A leucine on a helix of the target, flanked by isoleucines and with charged residues nearby, offers a greasy handle to a partner protein. The target is a DSBA oxidoreductase from Streptomyces, and its partner here is a 72-residue helical minibinder.

Target sequence: MSDSSPARTDALVLDVWCELQCPDCRTALDDIRALRARYGDRLELRLRHFPLEKHKHAFAAAQAAEEALEQGKGWPYVEAVLDRVEELDHKGEPFLVEVARELGLDAEEFDTALIDGRHILIVDADQAEGKAIGVTGTPTYVIDGERLDGGKSQEGLRERIEEIADRLLGGQEA

Starting binder: GDDDDDDEERRERLERMLERVRAMFERVARRARATGEDVADALRRAVRRMRGVPREFRAPVLEEMREQIRAQ

Predicted structure:
Amino acid sequence: MSDSSPARTDALVLDVWCELQCPDCRTALDDIRALRARYGDRLELRLRHFPLEKHKHAFAAAQAAEEALEQGKGWPYVEAVLDRVEELDHKGEPFLVEVARELGLDAEEFDTALIDGRHILIVDADQAEGKAIGVTGTPTYVIDGERLDGGKSQEGLRERIEEIADRLLGGQEA
Amino acid sequence: GDDDDDDEERRERLERMLERVRAMFERVARRARATGEDVADALRRAVRRMRGVPREFRAPVLEEMREQIRAQ
Repeated sequence: MSDSSPARTDALVLDVWCELQCPDCRTALDDIRALRARYGDRLELRLRHFPLEKHKHAFAAAQAAEEALEQGKGWPYVEAVLDRVEELDHKGEPFLVEVARELGLDAEEFDTALIDGRHILIVDADQAEGKAIGVTGTPTYVIDGERLDGGKSQEGLRERIEEIADRLLGGQEA
Repeated sequence: GDDDDDDEERRERLERMLERVRAMFERVARRARATGEDVADALRRAVRRMRGVPREFRAPVLEEMREQIRAQ
């Protein structure tokens, strides 16, 4: 079973503006894993695409992540690609399909989705929204209206996210 | 400010989007020819599966599809 349970309607959302060829997003995986382990389905980590134009395969990888999300393994897919980002750099799109197959996704539908452009506009819309709210690099987190920029330094960001989440989710238990 | 600069950014975003759509249509057509699928059907299916086409992109996307079909 994928780790992507459906979000509750009252779940707190953490937007994670991310790019799958970004080394800083790879570094952020430790924090992402810790946050998911700590909060479970009470905190929805929502992937927001921000492909950087300098990275040749970033837009295709964003489309791949959307297809993986549709097939129920969004974050496992993102983690697998980022953990092996050098293979994405080297192999390009064939690597994206290879990862999908390794995770047990429907590889034929996955390959079709990378060709037929079904996710182009979703990725474009995320990128435009990110620019509009001031995202300039990845990873960038948004929670409770606060933007936290992790592109240069991720020091203290998980702790700040936890402070916000603990405050807001503590009320839900009462 | 928010007049001529916004129009130029909007035009540039549309141009980049159309470049991506053209490249996608070319890939769809190449795959359809390689697998024996009807190219026009493959292109129509690709357009139907596109999610959330902004209103400003709808007419250009459809015209690009028609041009690709005519090229068959």

All structures and changes in binding here are predictions, not measurements. Edits are always to the binder, and target residues are labelled as such. Each mutant is built on and compared with the working design, the best so far, which changes only where stated.

Q: Determine whether predicted binding rises after Arg13→Lys with Ala46→Val.

A: No, it falls sharply, leaving no reliable pose. Arg13, in the first helix, lies against target Ala128 and forms a salt bridge with target Asp124. Lysine keeps the charge but lacks arginine's flat, branched tip. Valine adds bulk in the second helix, near target Asp116. Either could be responsible.

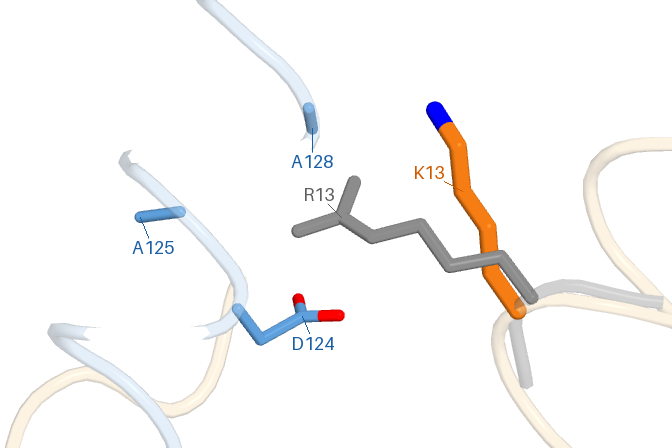
Arg13→Lys with target Asp124 and Ala128, showing the old side chain in gray, the new in orange and the target's in blue. In every panel, a dashed line is a polar contact in that particular model; some don't hold up in repeat predictions, and the text doesn't count them.

Q: Do Arg27→His and Met50→Asp make the modelled binder stickier?

A: No, far less sticky, and its placement becomes uncertain. Histidine probably cannot reproduce the salt bridge from the first helix's Arg27 to target Glu93, while aspartate puts a charge where the loop's Met50 covers target Leu121.

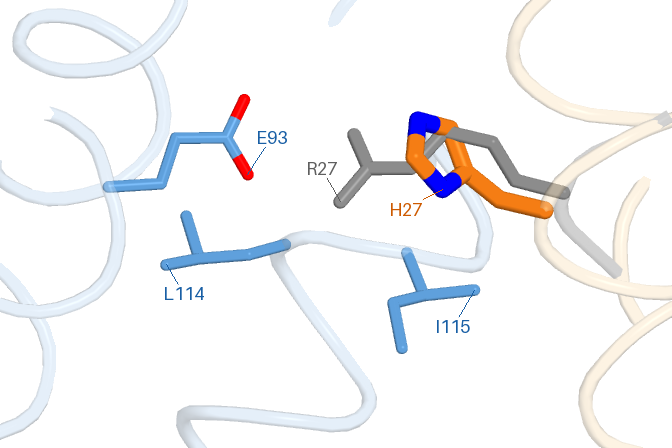
Arg27→His with target Glu93 and Ile115.

Q: Any predicted binding penalty from Val28→Tyr with Pro54→Tyr?

A: Yes, a large one, with no trustworthy complex. Val28 rests against target Ile115 and Asp116, where a ring may not fit. Pro54 only grazes target Leu121 but may stiffen its loop.

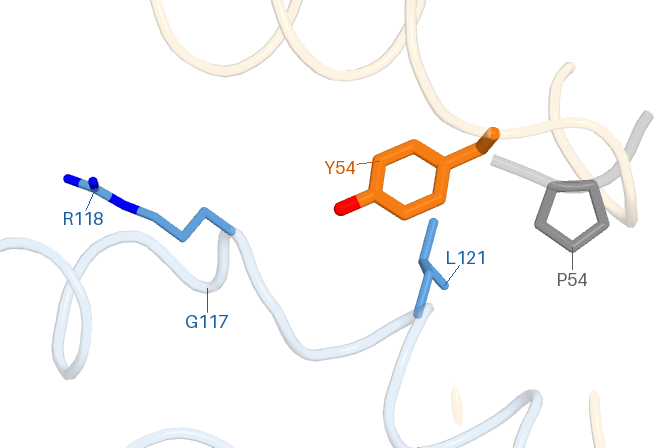
Pro54→Tyr with target Arg118 and Leu121.

Q: State how Val53→Asp alters the computed interaction.

A: It is greatly enhanced, and this becomes the working design. Loop residue Val53 leans on target Leu121, whereas aspartate hardly reaches it. Binder Arg49 also stops resting on target Arg118, although binder Arg51 now sits near that like charge. These contacts do not explain the gain; aspartate may favor the loop's shape.

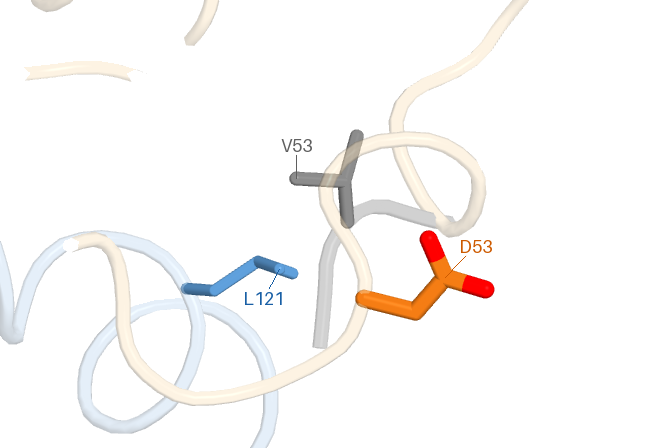
Val53→Asp with target Leu121.

Q: Determine whether predicted binding rises after Arg20→His with Met24→Ala.

A: Yes, it rises, and both first-helix edits are kept. His20 retains arginine's contact with target Phe59 and adds target Ile120. Ala24 only brushes target Asp116 and Ile120, which methionine pressed against. Binder Val21 now reaches that isoleucine, and binder Arg27 trades its salt bridge for a hydrogen bond to target Ile115's backbone. Together, the smaller side chains may let the helix settle closer.

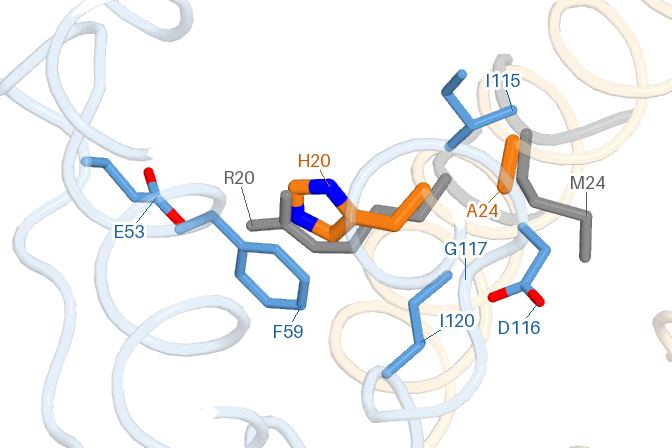
Arg20→His and Met24→Ala with target Phe59, Asp116 and Ile120.

Q: Does His20→Leu make the modelled binder stickier?

A: No, much less sticky, with no dependable pose. Target Phe59 and Ile120 might seem ideal for leucine, but histidine and the earlier arginine both have flat, polar groups, which this spot may prefer.

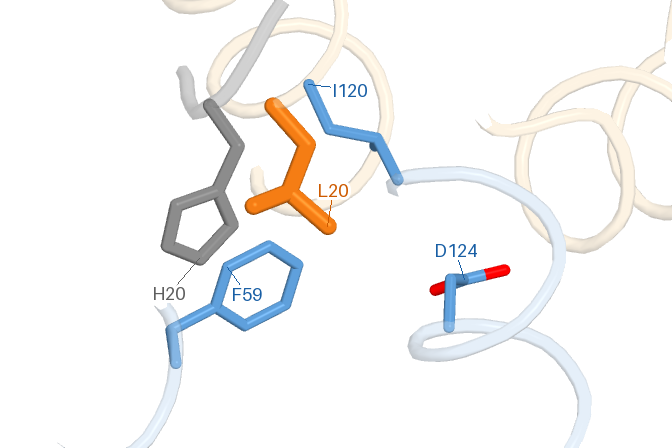
His20→Leu with target Phe59 and Ile120.

Q: Any predicted penalty from Arg13→Gly with Arg27→Gln?

A: Yes, a severe one, and the docking is unresolved. Glycine cannot form the salt bridge to target Asp124 and tends to loosen helices. Glutamine may be too short for Arg27's hydrogen bonds to the backbone of target Leu114 and Ile115.

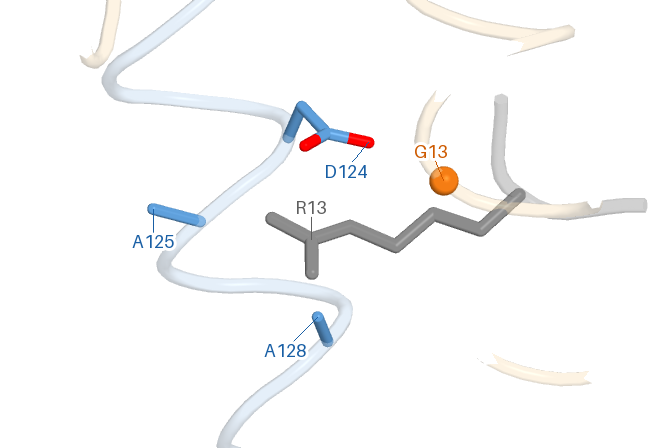
Arg13→Gly with target Asp124 and Ala128.

Q: State how Arg31→Tyr with Pro54→Glu alters the computed interaction.

A: It is greatly diminished, without a convincing pose. Arg31, late in the first helix, pairs with target Asp111, hydrogen-bonds to target Thr112 and lies on target Ile115. Tyrosine cannot supply its charge, though losing the loop's proline could also matter.

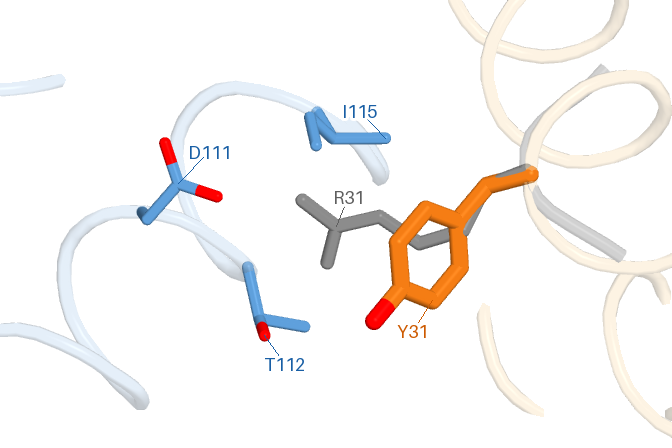
Arg31→Tyr with target Asp111, Thr112 and Ile115.

Q: Determine whether predicted binding rises after Arg31→Gln with Phe57→Lys.

A: No, it drops steeply, and no clear arrangement emerges. Glutamine also lacks a charge for target Asp111, while lysine removes the third helix's aromatic contact with target Leu121. The two effects cannot be separated.

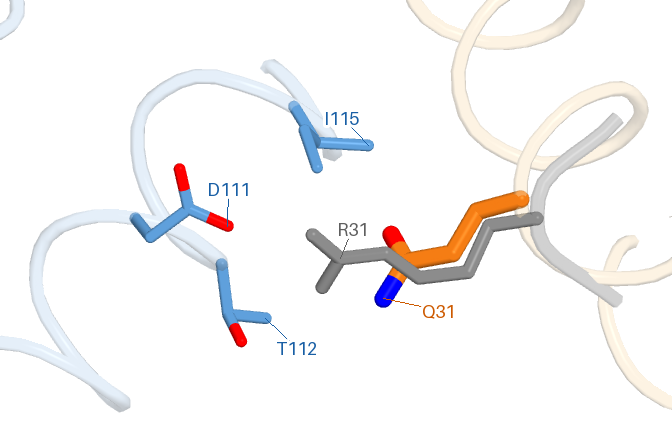
Arg31→Gln with target Asp111, Thr112 and Ile115.

Q: Does Met50→Leu make the modelled binder stickier?

A: No, about equally sticky, so methionine stays. Leucine rests on target Arg118 instead of target Leu121, which binder Phe57 also leaves. The new packing may offset those losses.

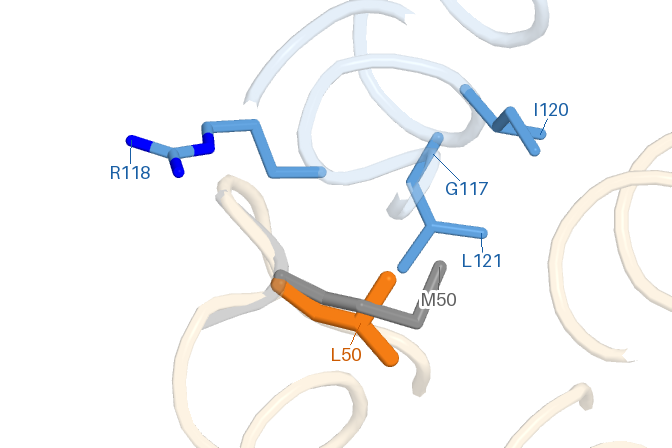
Met50→Leu with target Arg118 and Leu121.

Q: Any predicted penalty from Gly52→Trp with Asp53→Phe?

A: Yes, a heavy one. The old loop residues skim target Ile122 and Leu121, yet neither new ring finds a lasting contact. The binder shifts, losing Arg27's backbone hydrogen bonds and Arg31's contact with target Ile115. The bulk may distort the loop.

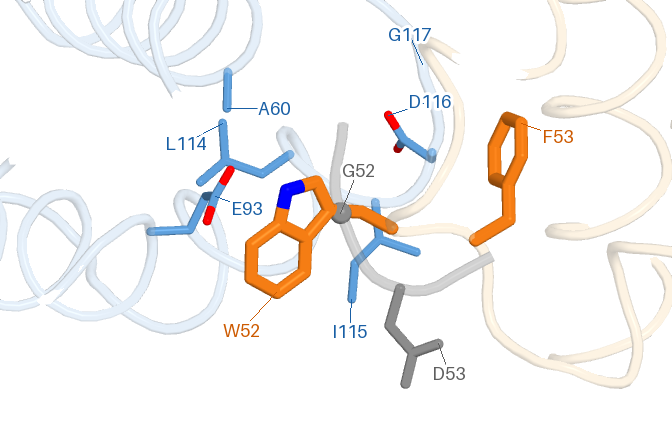
Gly52→Trp and Asp53→Phe with target Ile115, Asp116 and Gly117.

Q: State how Val21→Leu with Ala46→Ile alters the computed interaction.

A: It is strongly diminished. Leu21 has less contact with target Ile120 than valine does, while Ile46 presses on target Asp116, which alanine scarcely meets. Binder Arg27 and Arg31 lose hydrogen bonds to target Leu114 and Thr112, respectively, suggesting that the added bulk nudges the first helix out of place.

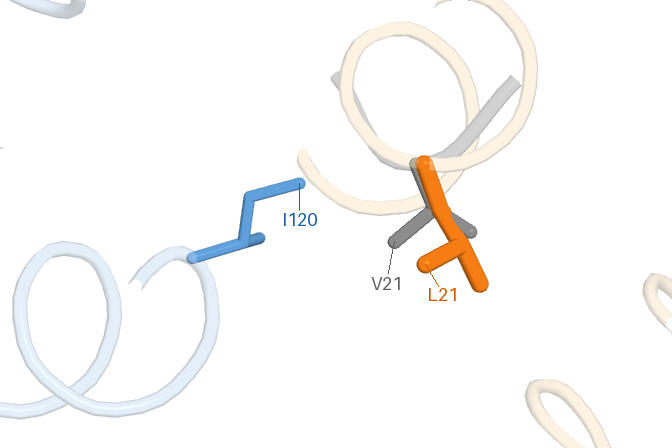
Val21→Leu with target Ile120.

Q: Determine whether predicted binding rises after Met50→Lys.

A: No, it falls a long way. Lysine leaves target Leu121 for target Gly117 and Arg118. Binder Arg49 joins it against that arginine, and binder Phe57 loses target Leu121. Leucine at position 50 gives up the same contacts harmlessly, so crowding of positive charges is the likelier cause.

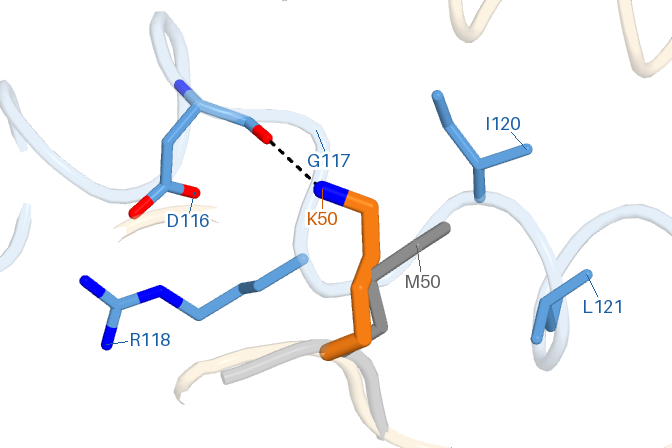
Met50→Lys with target Gly117, Arg118 and Leu121.

Q: Do Met17→Val and Val61→Ile make the modelled binder stickier?

A: Yes, stickier, and both edits enter the working design. Met17, in the first helix, spans target Ile120, Leu121 and Asp124; valine keeps only the last. In the third helix, Ile61 reaches target Leu121, where Val61 has no steady contact. One side chain may make room for the other, but neither is tested alone.

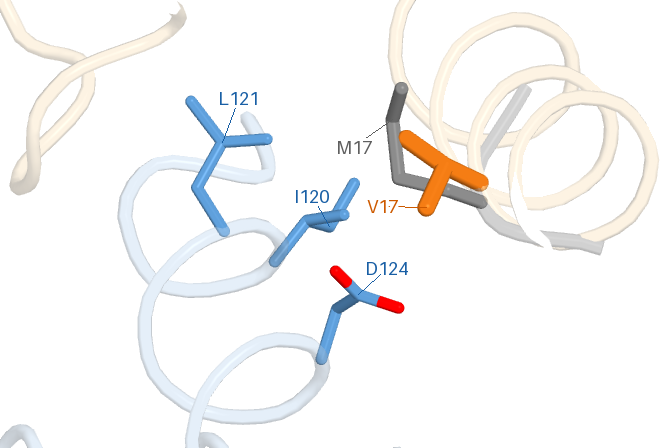
Met17→Val with target Ile120, Leu121 and Asp124.

Q: Any predicted penalty from Arg13→Gly with Arg51→Lys?

A: Yes, a large one. In the loop, Lys51 preserves arginine's salt bridge to target Glu70, backbone hydrogen bond to target Arg118 and contact with target Ile122. Gly13, however, gives up target Ala128 and the salt bridge to target Asp124, making it the likelier cause. Binder Phe57 also leaves target Leu121, and new contacts from binder Arg49 and Pro54 do not compensate.

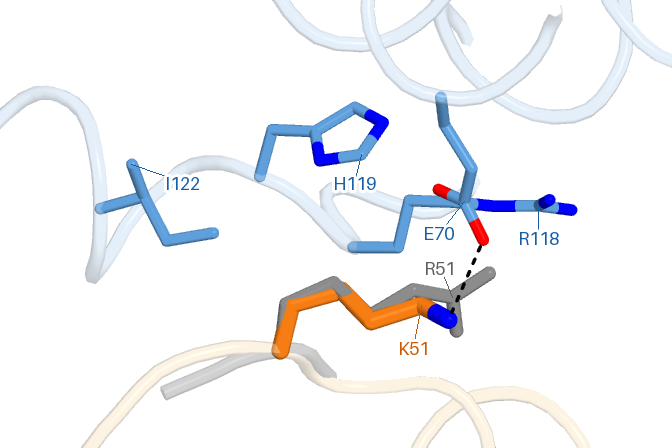
Arg51→Lys with target Glu70, Arg118 and Ile122.

Q: State how His20→Met alters the computed interaction.

A: It is greatly diminished, and the pose is in doubt. Flexible methionine does not substitute for histidine against target Phe59 and Ile120. As with leucine, hydrophobicity alone appears insufficient.

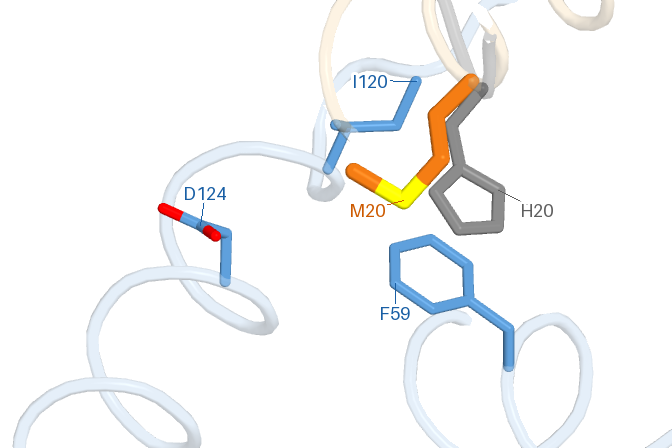
His20→Met with target Phe59 and Ile120.

Q: Determine whether predicted binding rises after Arg16→Lys with Val17→Met.

A: No, it falls sharply, with no credible docking. Lysine keeps a positive charge at a position near target Lys131. Methionine, replacing valine beside target Asp124, is tolerated in earlier designs but might now crowd binder Ile61. The cause remains open.

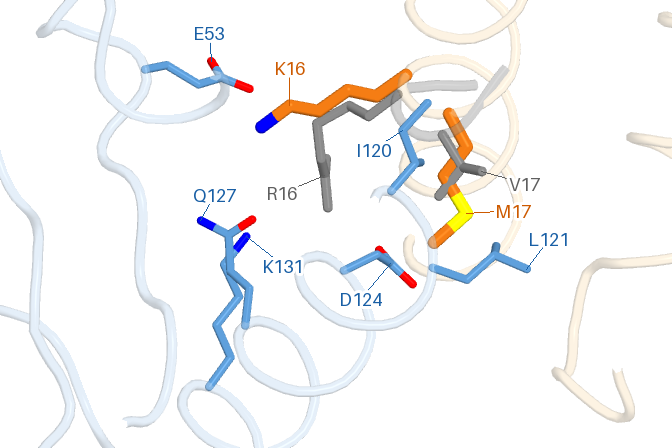
Arg16→Lys and Val17→Met with target Leu121, Asp124 and Lys131.

The best design overall carries Met17→Val, Arg20→His, Met24→Ala, Val53→Asp and Val61→Ile. It is predicted to bind far better than the starting binder, through a confidently modelled interface.

Final binder: GDDDDDDEERRERLERVLEHVRAAFERVARRARATGEDVADALRRAVRRMRGDPREFRAPILEEMREQIRAQ

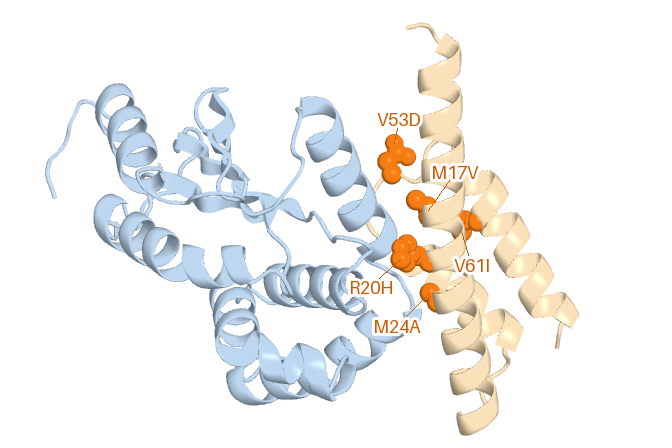
The final complex, with the target in pale blue, the binder in pale orange and the changed side chains as orange spheres.

The predictions favor a binder that covers the target's hydrophobic patch with closely fitted side chains. Binder Met50, Phe57 and Ile61 gather around target Leu121, Val21 meets target Ile120, and Val28 meets target Ile115. Small residues suit binder positions 17 and 24, at least alongside their partner edits. Position 20, against target Phe59, appears to want a flat, polar group such as histidine's.

Binder arginines hold the edges: Arg13 at target Asp124, Arg27 at the backbone of target Leu114 and Ile115, Arg31 at target Thr112, and Arg51 at target Glu70. Every mutant replacing one of these fares much worse, though always with a second edit present. In the loop, the predictions favor aspartate over valine at 53 and an uncharged residue at 50. They argue against leucine or methionine at 20, extra positive charge beside target Arg118 and, less certainly, added bulk at binder positions 21, 28, 46 and 52 to 54.